# A nanobody interface with UPF0102 protein SAMN05444166_5756

Target, UPF0102 protein SAMN05444166_5756: MNPIVRAALNRLLGSRGERHAARYLREQGFRILAKGYRTPLGEIDLIARDGDVLVFVEVKSRRQGQPAEAVTLEKQRRLTMAALQFLARHRLLENQQARFDVVAIVWPDDRKAPTVEHFRNAFEAVGRGQMFR

Starting nanobody, numbered sequentially along the chain: QVQLQESGGGLVQPGGSLRLSCAASGFTLSRGLNYWVRQAPEKGLEWVSTILNKRSLKYYKDSVKGRFTVSRDNAKNTLYLQMNSLKPEDAAQYYCATVIPGDIPDDYRGQGTQVTVSS

Predicted structure:
Amino acid sequence: MNPIVRAALNRLLGSRGERHAARYLREQGFRILAKGYRTPLGEIDLIARDGDVLVFVEVKSRRQGQPAEAVTLEKQRRLTMAALQFLARHRLLENQQARFDVVAIVWPDDRKAPTVEHFRNAFEAVGRGQMFR
Amino acid sequence: QVQLQESGGGLVQPGGSLRLSCAASGFTLSRGLNYWVRQAPEKGLEWVSTILNKRSLKYYKDSVKGRFTVSRDNAKNTLYLQMNSLKPEDAAQYYCATVIPGDIPDDYRGQGTQVTVSS
Repeated sequence: MNPIVRAALNRLLGSRGERHAARYLREQGFRILAKGYRTPLGEIDLIARDGDVLVFVEVKSRRQGQPAEAVTLEKQRRLTMAALQFLARHRLLENQQARFDVVAIVWPDDRKAPTVEHFRNAFEAVGRGQMFR
Repeated sequence: QVQLQESGGGLVQPGGSLRLSCAASGFTLSRGLNYWVRQAPEKGLEWVSTILNKRSLKYYKDSVKGRFTVSRDNAKNTLYLQMNSLKPEDAAQYYCATVIPGDIPDDYRGQGTQVTVSS
């Protein structure tokens, strides 16, 4: 497969997963604030509110039958730094409850609708920032 | 206007040390979130270290932890990055940056200082 075509396919599959995760979260009563939030410190797939709690969401895609993969410590650190940047920009560092969730989109072998696995509080902020509690 | 100016880069041998400085004007660094990023040729920006105002918490990319130390001198309004045990992979243009609370949409970043590590 042409590397340029492979890269385009990977972007499309990631976008499908993120769109599906956003739809799922809205159905759960979350309000989506941002998609694809990019900073020099890292990227956050979705930022949402669950009531008064800010939720920083990592979206993962996997095929049915494959083992789930944990978010690596390095990824957790990058997500924490990007979340801190968001909180600093919006003056929320001191008083905002926040958490990290993982939403896994599990794609079946056929073209049927995927299932969603939602892991609330999937990991703690790296560096023990109490501002997230 | 907010300005950040990095200095202290240069050529160093593997295992050597450098201290980078980032002098700020137009904003008090201790009121924001301050960080260092770096960029090697043909690579994207890579986060290196962050220092927070709250409790002076410091965060490091895994590959630099134990070798690099971020600090801030509030009286001089200057951010520092002490880099010890430098490796060839640390060679990059280093930028300091700050997030200023409020309506400003982007982080402020200096023009950078070059660190070159060669045997």

Nothing was measured at the bench; all structures and effects on binding were computed.

## CDR3 and its neighbours around target Arg89

The first candidate carried Pro105→Glu in the nanobody's CDR3, and predicted binding improved. Proline's backbone had hydrogen-bonded to target Arg89, whereas glutamate had no lasting partner. The benefit may have been indirect, since binder Pro101 gained a backbone hydrogen bond to target Arg91 and binder Leu57 settled against target Gly129. This candidate became the template, the design on which further swaps were made.

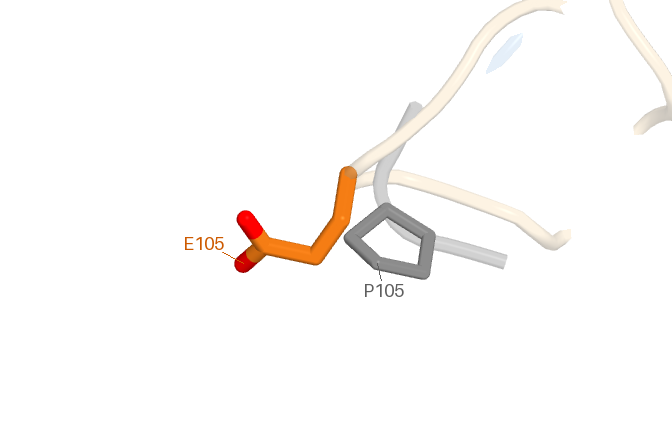
Pro105→Glu, with the old side chain gray and the new one orange; target residues, blue in close-ups, are too distant to appear here. Only one of the repeated predictions is pictured each time, with dashes for its possible hydrogen bonds; the text follows the consensus of the predictions, so the two can differ.

Gly102→Ala, also in CDR3, reduced predicted binding sharply. Glycine had formed a backbone-to-backbone hydrogen bond with target Arg89, but with alanine the nanobody could not be placed reliably. An added methyl group may have disturbed the loop shape that presented this bond.

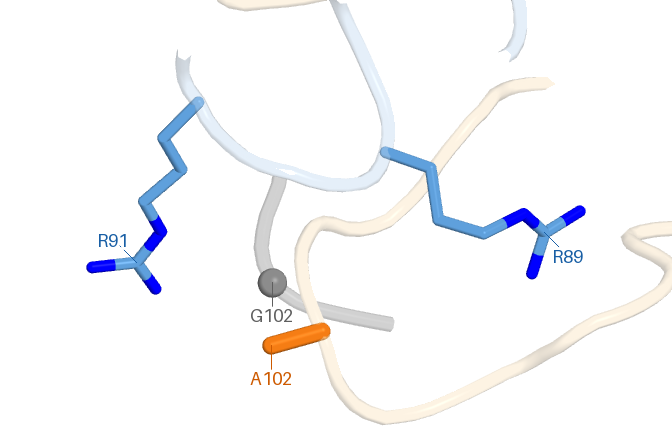
Gly102→Ala beside target Arg89 and Arg91.

Leu57→Arg in CDR2, with Val99→Thr and Ile104→Leu in CDR3, left computed binding about level, so the template stayed. Threonine resembles valine in shape but carries a hydroxyl, and it hydrogen-bonded to target Gln85 while keeping contact with Arg89 and losing Ala88. Binder Leu104 lay against target Arg89 and His90, as isoleucine had. Binder Arg57 only grazed target Arg128 and Gln130, where leucine had rested on Arg128 and Gly129.

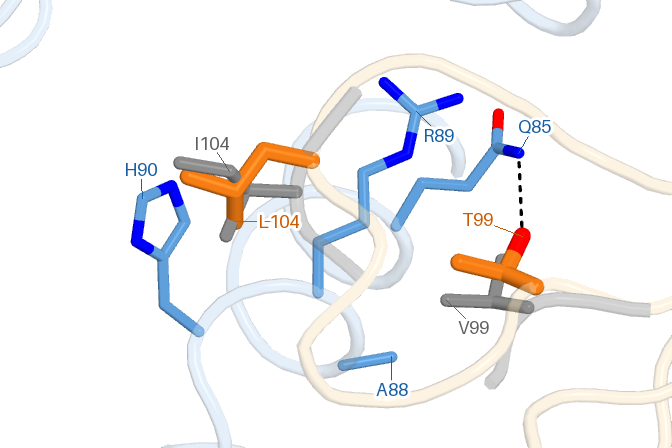
Val99→Thr and Ile104→Leu with target Gln85, Ala88, Arg89 and His90.

## CDR1 and the target helix

With Leu33→Tyr in CDR1, the candidate ranked far worse. Leucine had sat against Leu84 and Ala88, a nonpolar patch on a target helix, and the tyrosine version gave no trustworthy complex. A larger, rigid ring with a polar tip probably suited this patch poorly.

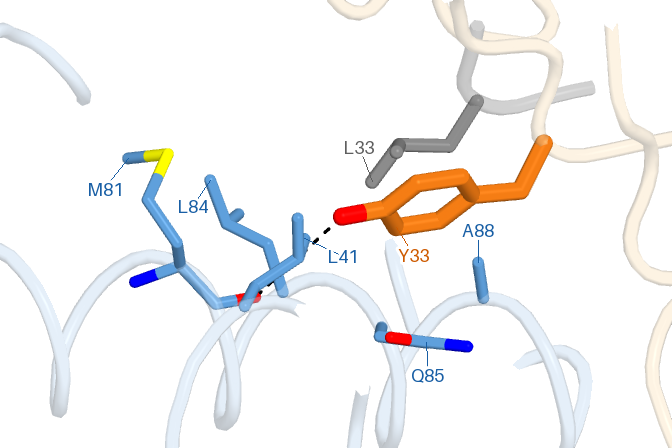
Leu33→Tyr among target Leu41, Met81, Leu84, Gln85 and Ala88.

The combination of Leu33→His, Leu57→Ile and Val99→Ile was strongly disfavored by the calculation. No dependable binding arrangement emerged, so the new contacts could not be read. Losing binder Leu33 from target Leu84 and Ala88 was a plausible cause, given the tyrosine result, but extra bulk at binder position 99 or altered branching at 57 could also have contributed.

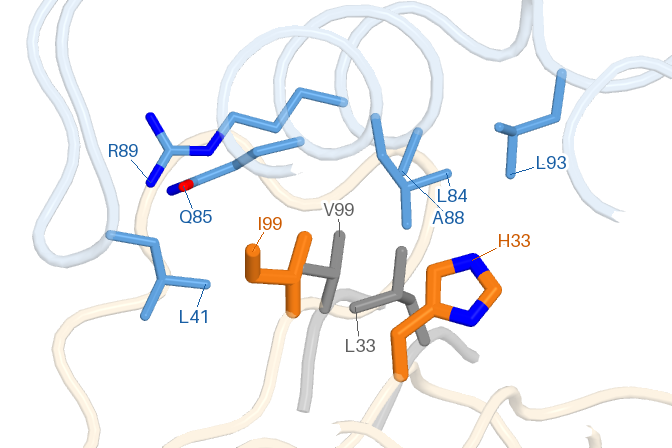
Val99→Ile and Leu33→His near target Leu84, Gln85, Ala88 and Arg89.

## The CDR2 and CDR3 edges

Lys54→Arg in CDR2, joined by Val99→Thr and Ile104→Leu, ranked about the same as the template and was not kept. Lysine had lacked a steady partner, and arginine only brushed target Leu93 and Glu94. Binder Thr99 again hydrogen-bonded to target Gln85, and binder Leu104 preserved the contacts with target Arg89 and His90. An added hydrogen bond thus did not guarantee a better ranking.

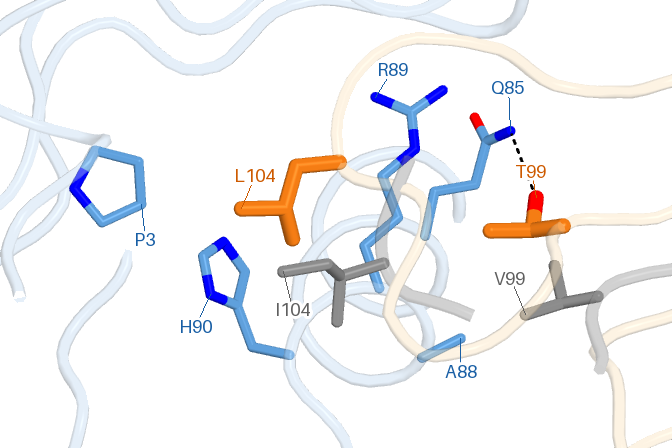
Val99→Thr and Ile104→Leu with target Pro3, Gln85, Ala88, Arg89 and His90.

On its own, Leu57→Arg left predicted binding essentially unchanged. Leucine's packing against target Arg128 and Gly129 gave way to glancing contacts with Gly127, Gln130 and Met131, and binder Trp47 lost touch with target Arg77. This edge appeared tolerant of quite different side chains. The template retained leucine.

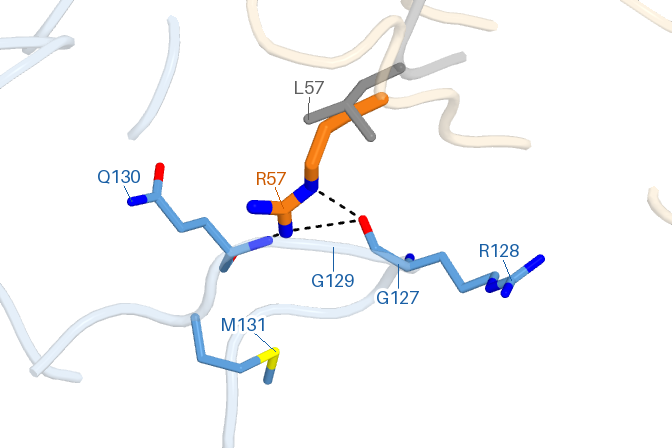
Leu57→Arg alongside the target stretch from Gly127 to Met131.

Computed binding went up with Asn53→Gly, Val99→Thr and Asp106→Asn, and all three entered the template. Binder position 53 had no stable target contact before or after, while threonine made its hydrogen bond to target Gln85. Binder Asn106 just reached target Arg89, where aspartate had made no steady contact. Elsewhere, binder Leu33 and Leu52 gained packing against target Gln85 and Leu93, respectively. Since Thr99 had also appeared in neutral candidates, the other swaps may have helped the loops settle, but no single swap could be credited.

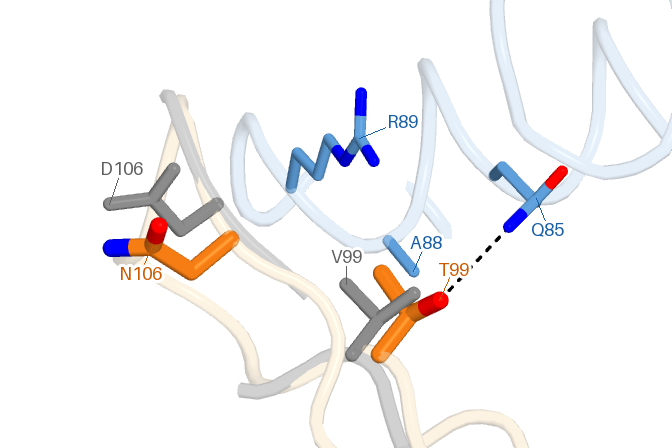
Val99→Thr and Asp106→Asn near target Gln85, Ala88 and Arg89.

Arg55→Asp, Asp103→Tyr and Ile104→Gly together caused a large drop in predicted binding. Binder position 55 still skimmed target Gln130, and tyrosine lost aspartate's faint contact with target Arg89. Glycine gave up isoleucine's packing against target His90, and binder Leu33 lost target Gln85. Binder Glu105 gained a backbone hydrogen bond to target Arg89, but lost packing and a more flexible CDR3 may have outweighed it.

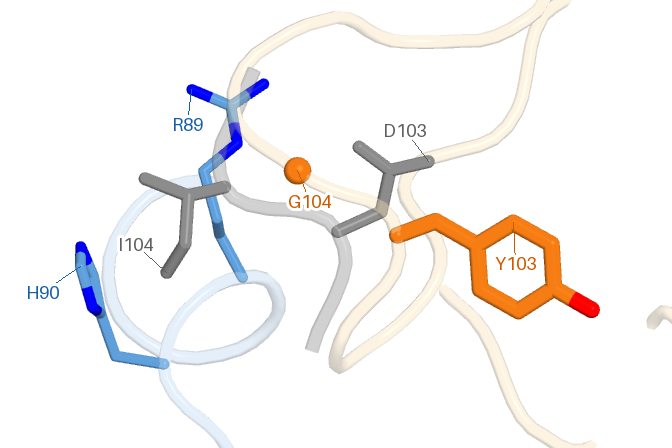
Ile104→Gly and Asp103→Tyr beside target Arg89 and His90.

Tested alone, Lys54→Arg made no appreciable difference to the ranking and was not adopted. Neither side chain held a steady target contact, consistent with one positive residue replacing another at the margin of the interface.

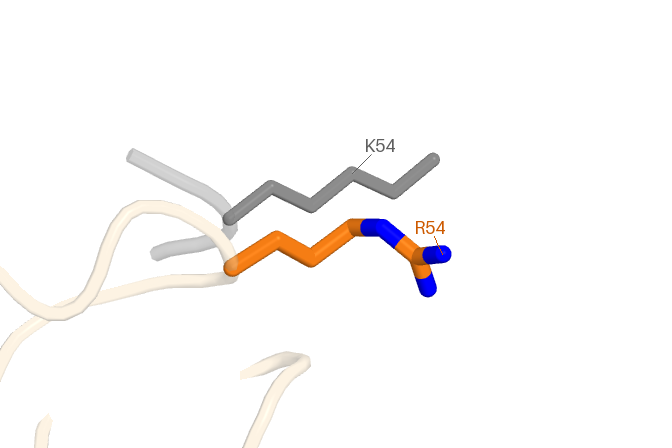
Lys54→Arg, with no target residue near enough to be drawn.

## The face along target Met81, Leu84 and Arg89

A candidate bearing Leu33→Met, Pro101→Arg and Gly102→Ser ranked far below the template. Its position on the target was uncertain. The original residues had supplied, in order, packing against target Leu84 and Gln85, packing against Arg91, and the backbone bond to Arg89. Disturbing any of these could have been responsible.

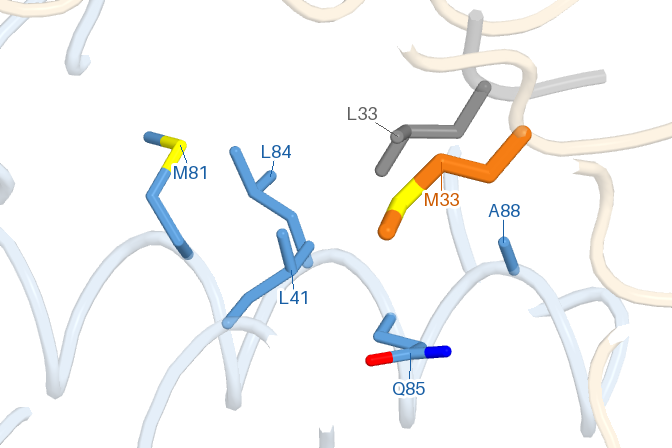
Leu33→Met among target Leu41, Met81, Leu84, Gln85 and Ala88.

Arg55→Glu, Tyr59→Arg and Ile100→Phe greatly reduced predicted binding, and the complex could not be modelled with confidence. Binder Arg55 and Ile100 had made only marginal contacts, whereas binder Tyr59 had covered target Met81, Leu84, Val126 and Gly127. Putting a charge on that largely nonpolar surface was a likely cost, though it was not tested separately.

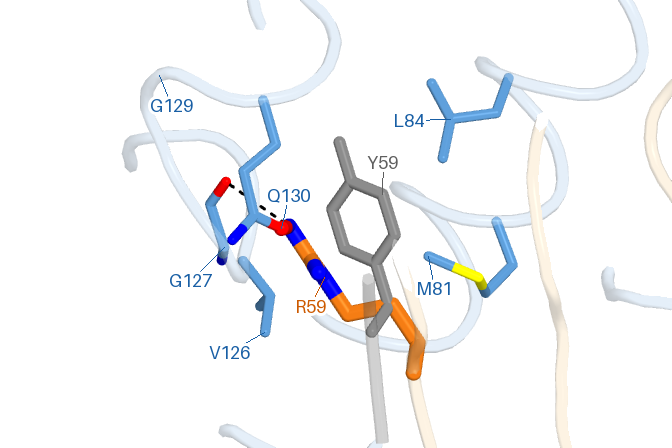
Tyr59→Arg near target Met81, Leu84, Val126 and Gly127.

For Thr50→Tyr, Arg55→Tyr and Ile100→Leu, computed binding fell steeply. Threonine had lightly touched target Met81, and its replacement lay on Leu84. Binder position 55 lost its slight contact with target Gln130, while binder position 100 stayed peripheral. Binder Tyr35 and Val37 gained contacts, but binder Tyr59 lost target Met81 and Leu84, and binder Thr99 lost its bond to target Gln85. The new ring at position 50 may have crowded out a better-fitting arrangement.

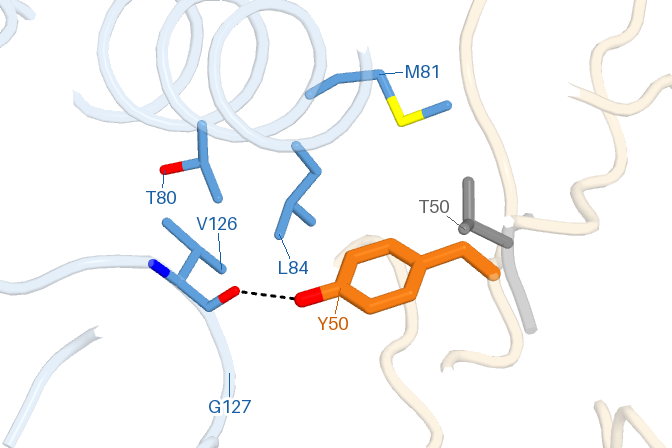
Thr50→Tyr with target Thr80, Met81, Leu84, Val126 and Gly127.

The single CDR2 swap Tyr59→Val ranked worse. Valine still met target Met81 and Gly127 but no longer reached Leu84 or Val126. Nonpolar character alone seemed insufficient here, with the breadth of the aromatic ring helping to span the patch.

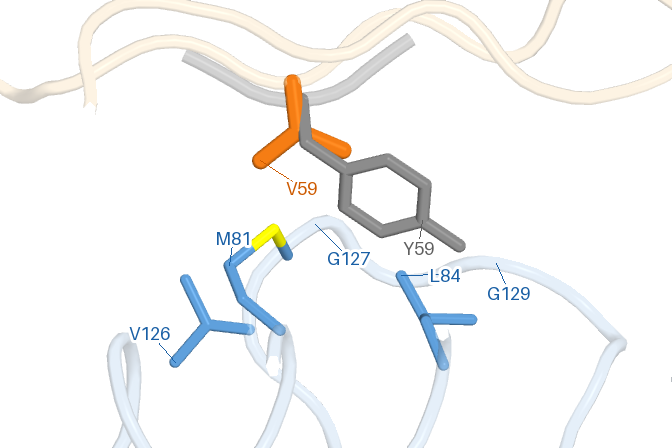
Tyr59→Val facing target Met81, Leu84, Val126, Gly127 and Gly129.

## The rim at target His90, Glu94 and Arg128

Leu52→Ala, Leu57→Arg and Ile104→Leu were together favored by the calculation, giving a new template. Alanine gave up leucine's packing against target Leu84 and Leu93, retaining only a light touch on the latter, while nearby binder Lys54 gained packing and a backbone hydrogen bond with target Glu94. Binder position 57, unengaged in the previous template, now lay against target Arg128. Binder Leu104 kept the contact with target His90 and added packing and a backbone hydrogen bond to Arg89. The swaps at 57 and 104 had appeared in neutral candidates, so the smaller residue at 52 or the intervening template changes may have allowed a closer fit.

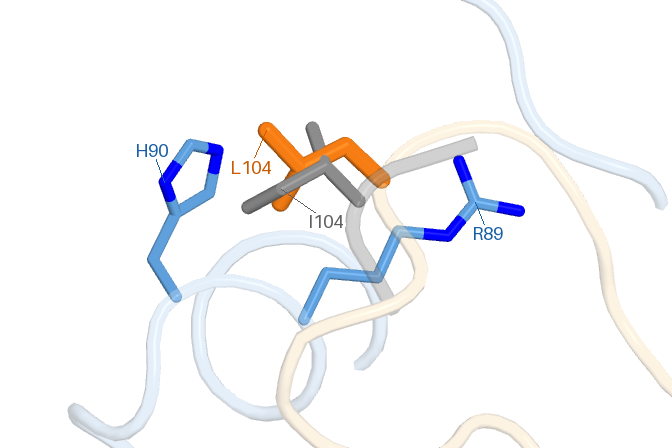
Ile104→Leu beside target Arg89 and His90.

Predicted binding went down with Arg57→Phe, Gly102→Glu and Leu104→Glu. Phenylalanine met target Met131 instead of Arg128. Binder Glu104 lost the backbone bond and barely reached target Arg89 and His90. Binder Glu102, however, kept its own backbone bond to target Arg89 and added a salt bridge with Arg91, so glycine was not strictly required for that bond. Losses at the other positions may have outweighed the new charge pair.

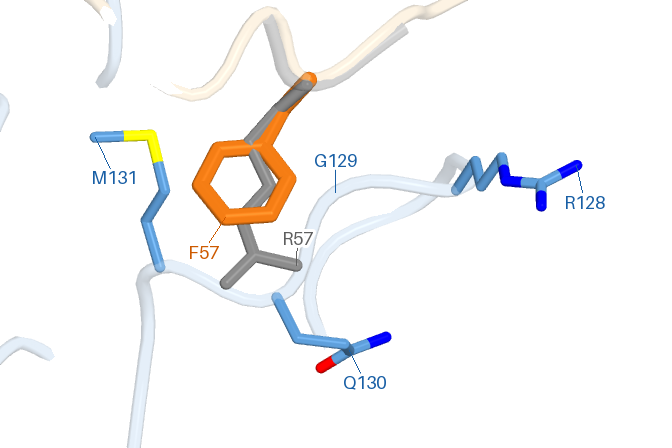
Arg57→Phe alongside target Arg128, Gly129, Gln130 and Met131.

## The base of CDR3

Asp107→Glu reduced predicted binding. Like aspartate, glutamate rested against target Pro40, hydrogen-bonded to Gln85 and formed a salt bridge with Arg89, so its own contacts did not explain the result. Binder Thr99 did lose packing against target Gln85, hinting that the longer side chain disturbed its surroundings.

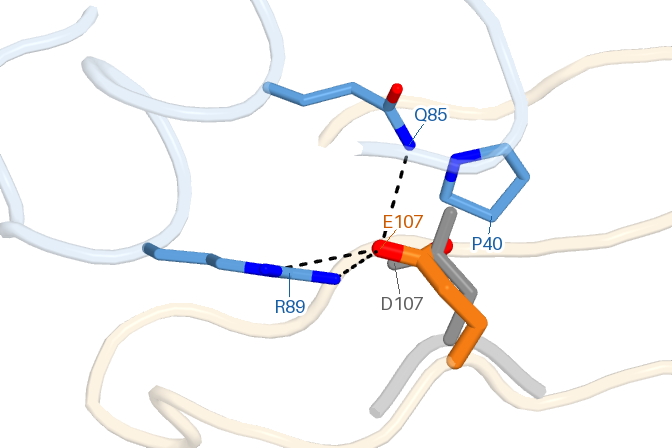
Asp107→Glu with target Pro40, Gln85 and Arg89.

With Asp107→Ser, the candidate ranked far worse. Serine hydrogen-bonded to target Arg89, but the salt bridge and the contacts with target Pro40 and Gln85 disappeared. Taken with the glutamate result, this suggested that the site rewarded both a negative charge and aspartate's particular reach.

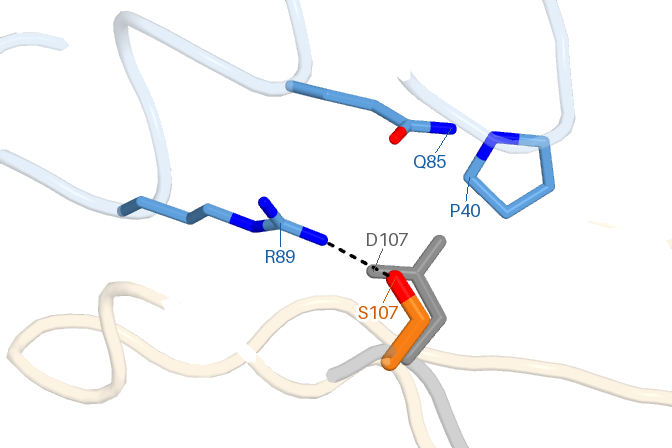
Asp107→Ser with target Pro40, Gln85 and Arg89.

## The whole interface

The best design was the template carrying Leu52→Ala, Asn53→Gly, Leu57→Arg, Val99→Thr, Ile104→Leu, Pro105→Glu and Asp106→Asn. It ranked far better than the starting nanobody, and its interface was predicted with confidence.

Final nanobody: QVQLQESGGGLVQPGGSLRLSCAASGFTLSRGLNYWVRQAPEKGLEWVSTIAGKRSRKYYKDSVKGRFTVSRDNAKNTLYLQMNSLKPEDAAQYYCATTIPGDLENDYRGQGTQVTVSS

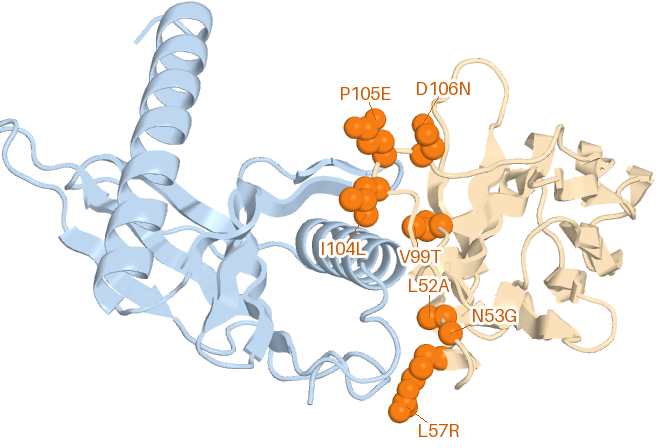
The final complex, with the target pale blue, the binder pale orange and side chains that differ from the start as orange spheres.

The predictions favored a binder that covered the nonpolar face of the target helix, with leucine at binder position 33 against target Leu84 and a broad tyrosine at 59 across target Met81 and Leu84. Binder Tyr35 and Trp47 covered target Leu41, and binder Asp62 paired with target Arg77, although these positions were never varied.

Around target Gln85 and Arg89, the predictions favored closely fitted polar contacts, most clearly from a short acidic side chain at binder position 107. Binder Thr99 offered a hydrogen bond, Gly102 a backbone bond, and Pro101 and Leu104 nonpolar packing, though the swaps at 99 and 104 were favored only in combinations. Binder positions 54 and 57 were more forgiving, accepting lysine or arginine and leucine or arginine, respectively, and glutamate was preferred to proline at 105.

On the evidence of single swaps, the calculations argued against tyrosine at binder position 33, valine at 59, alanine at 102, and glutamate or serine at 107. Combined swaps also cautioned, less directly, against other replacements of binder Leu33, a bulky ring at 50, a positive charge at 59 and loss of the aliphatic side chain at 104.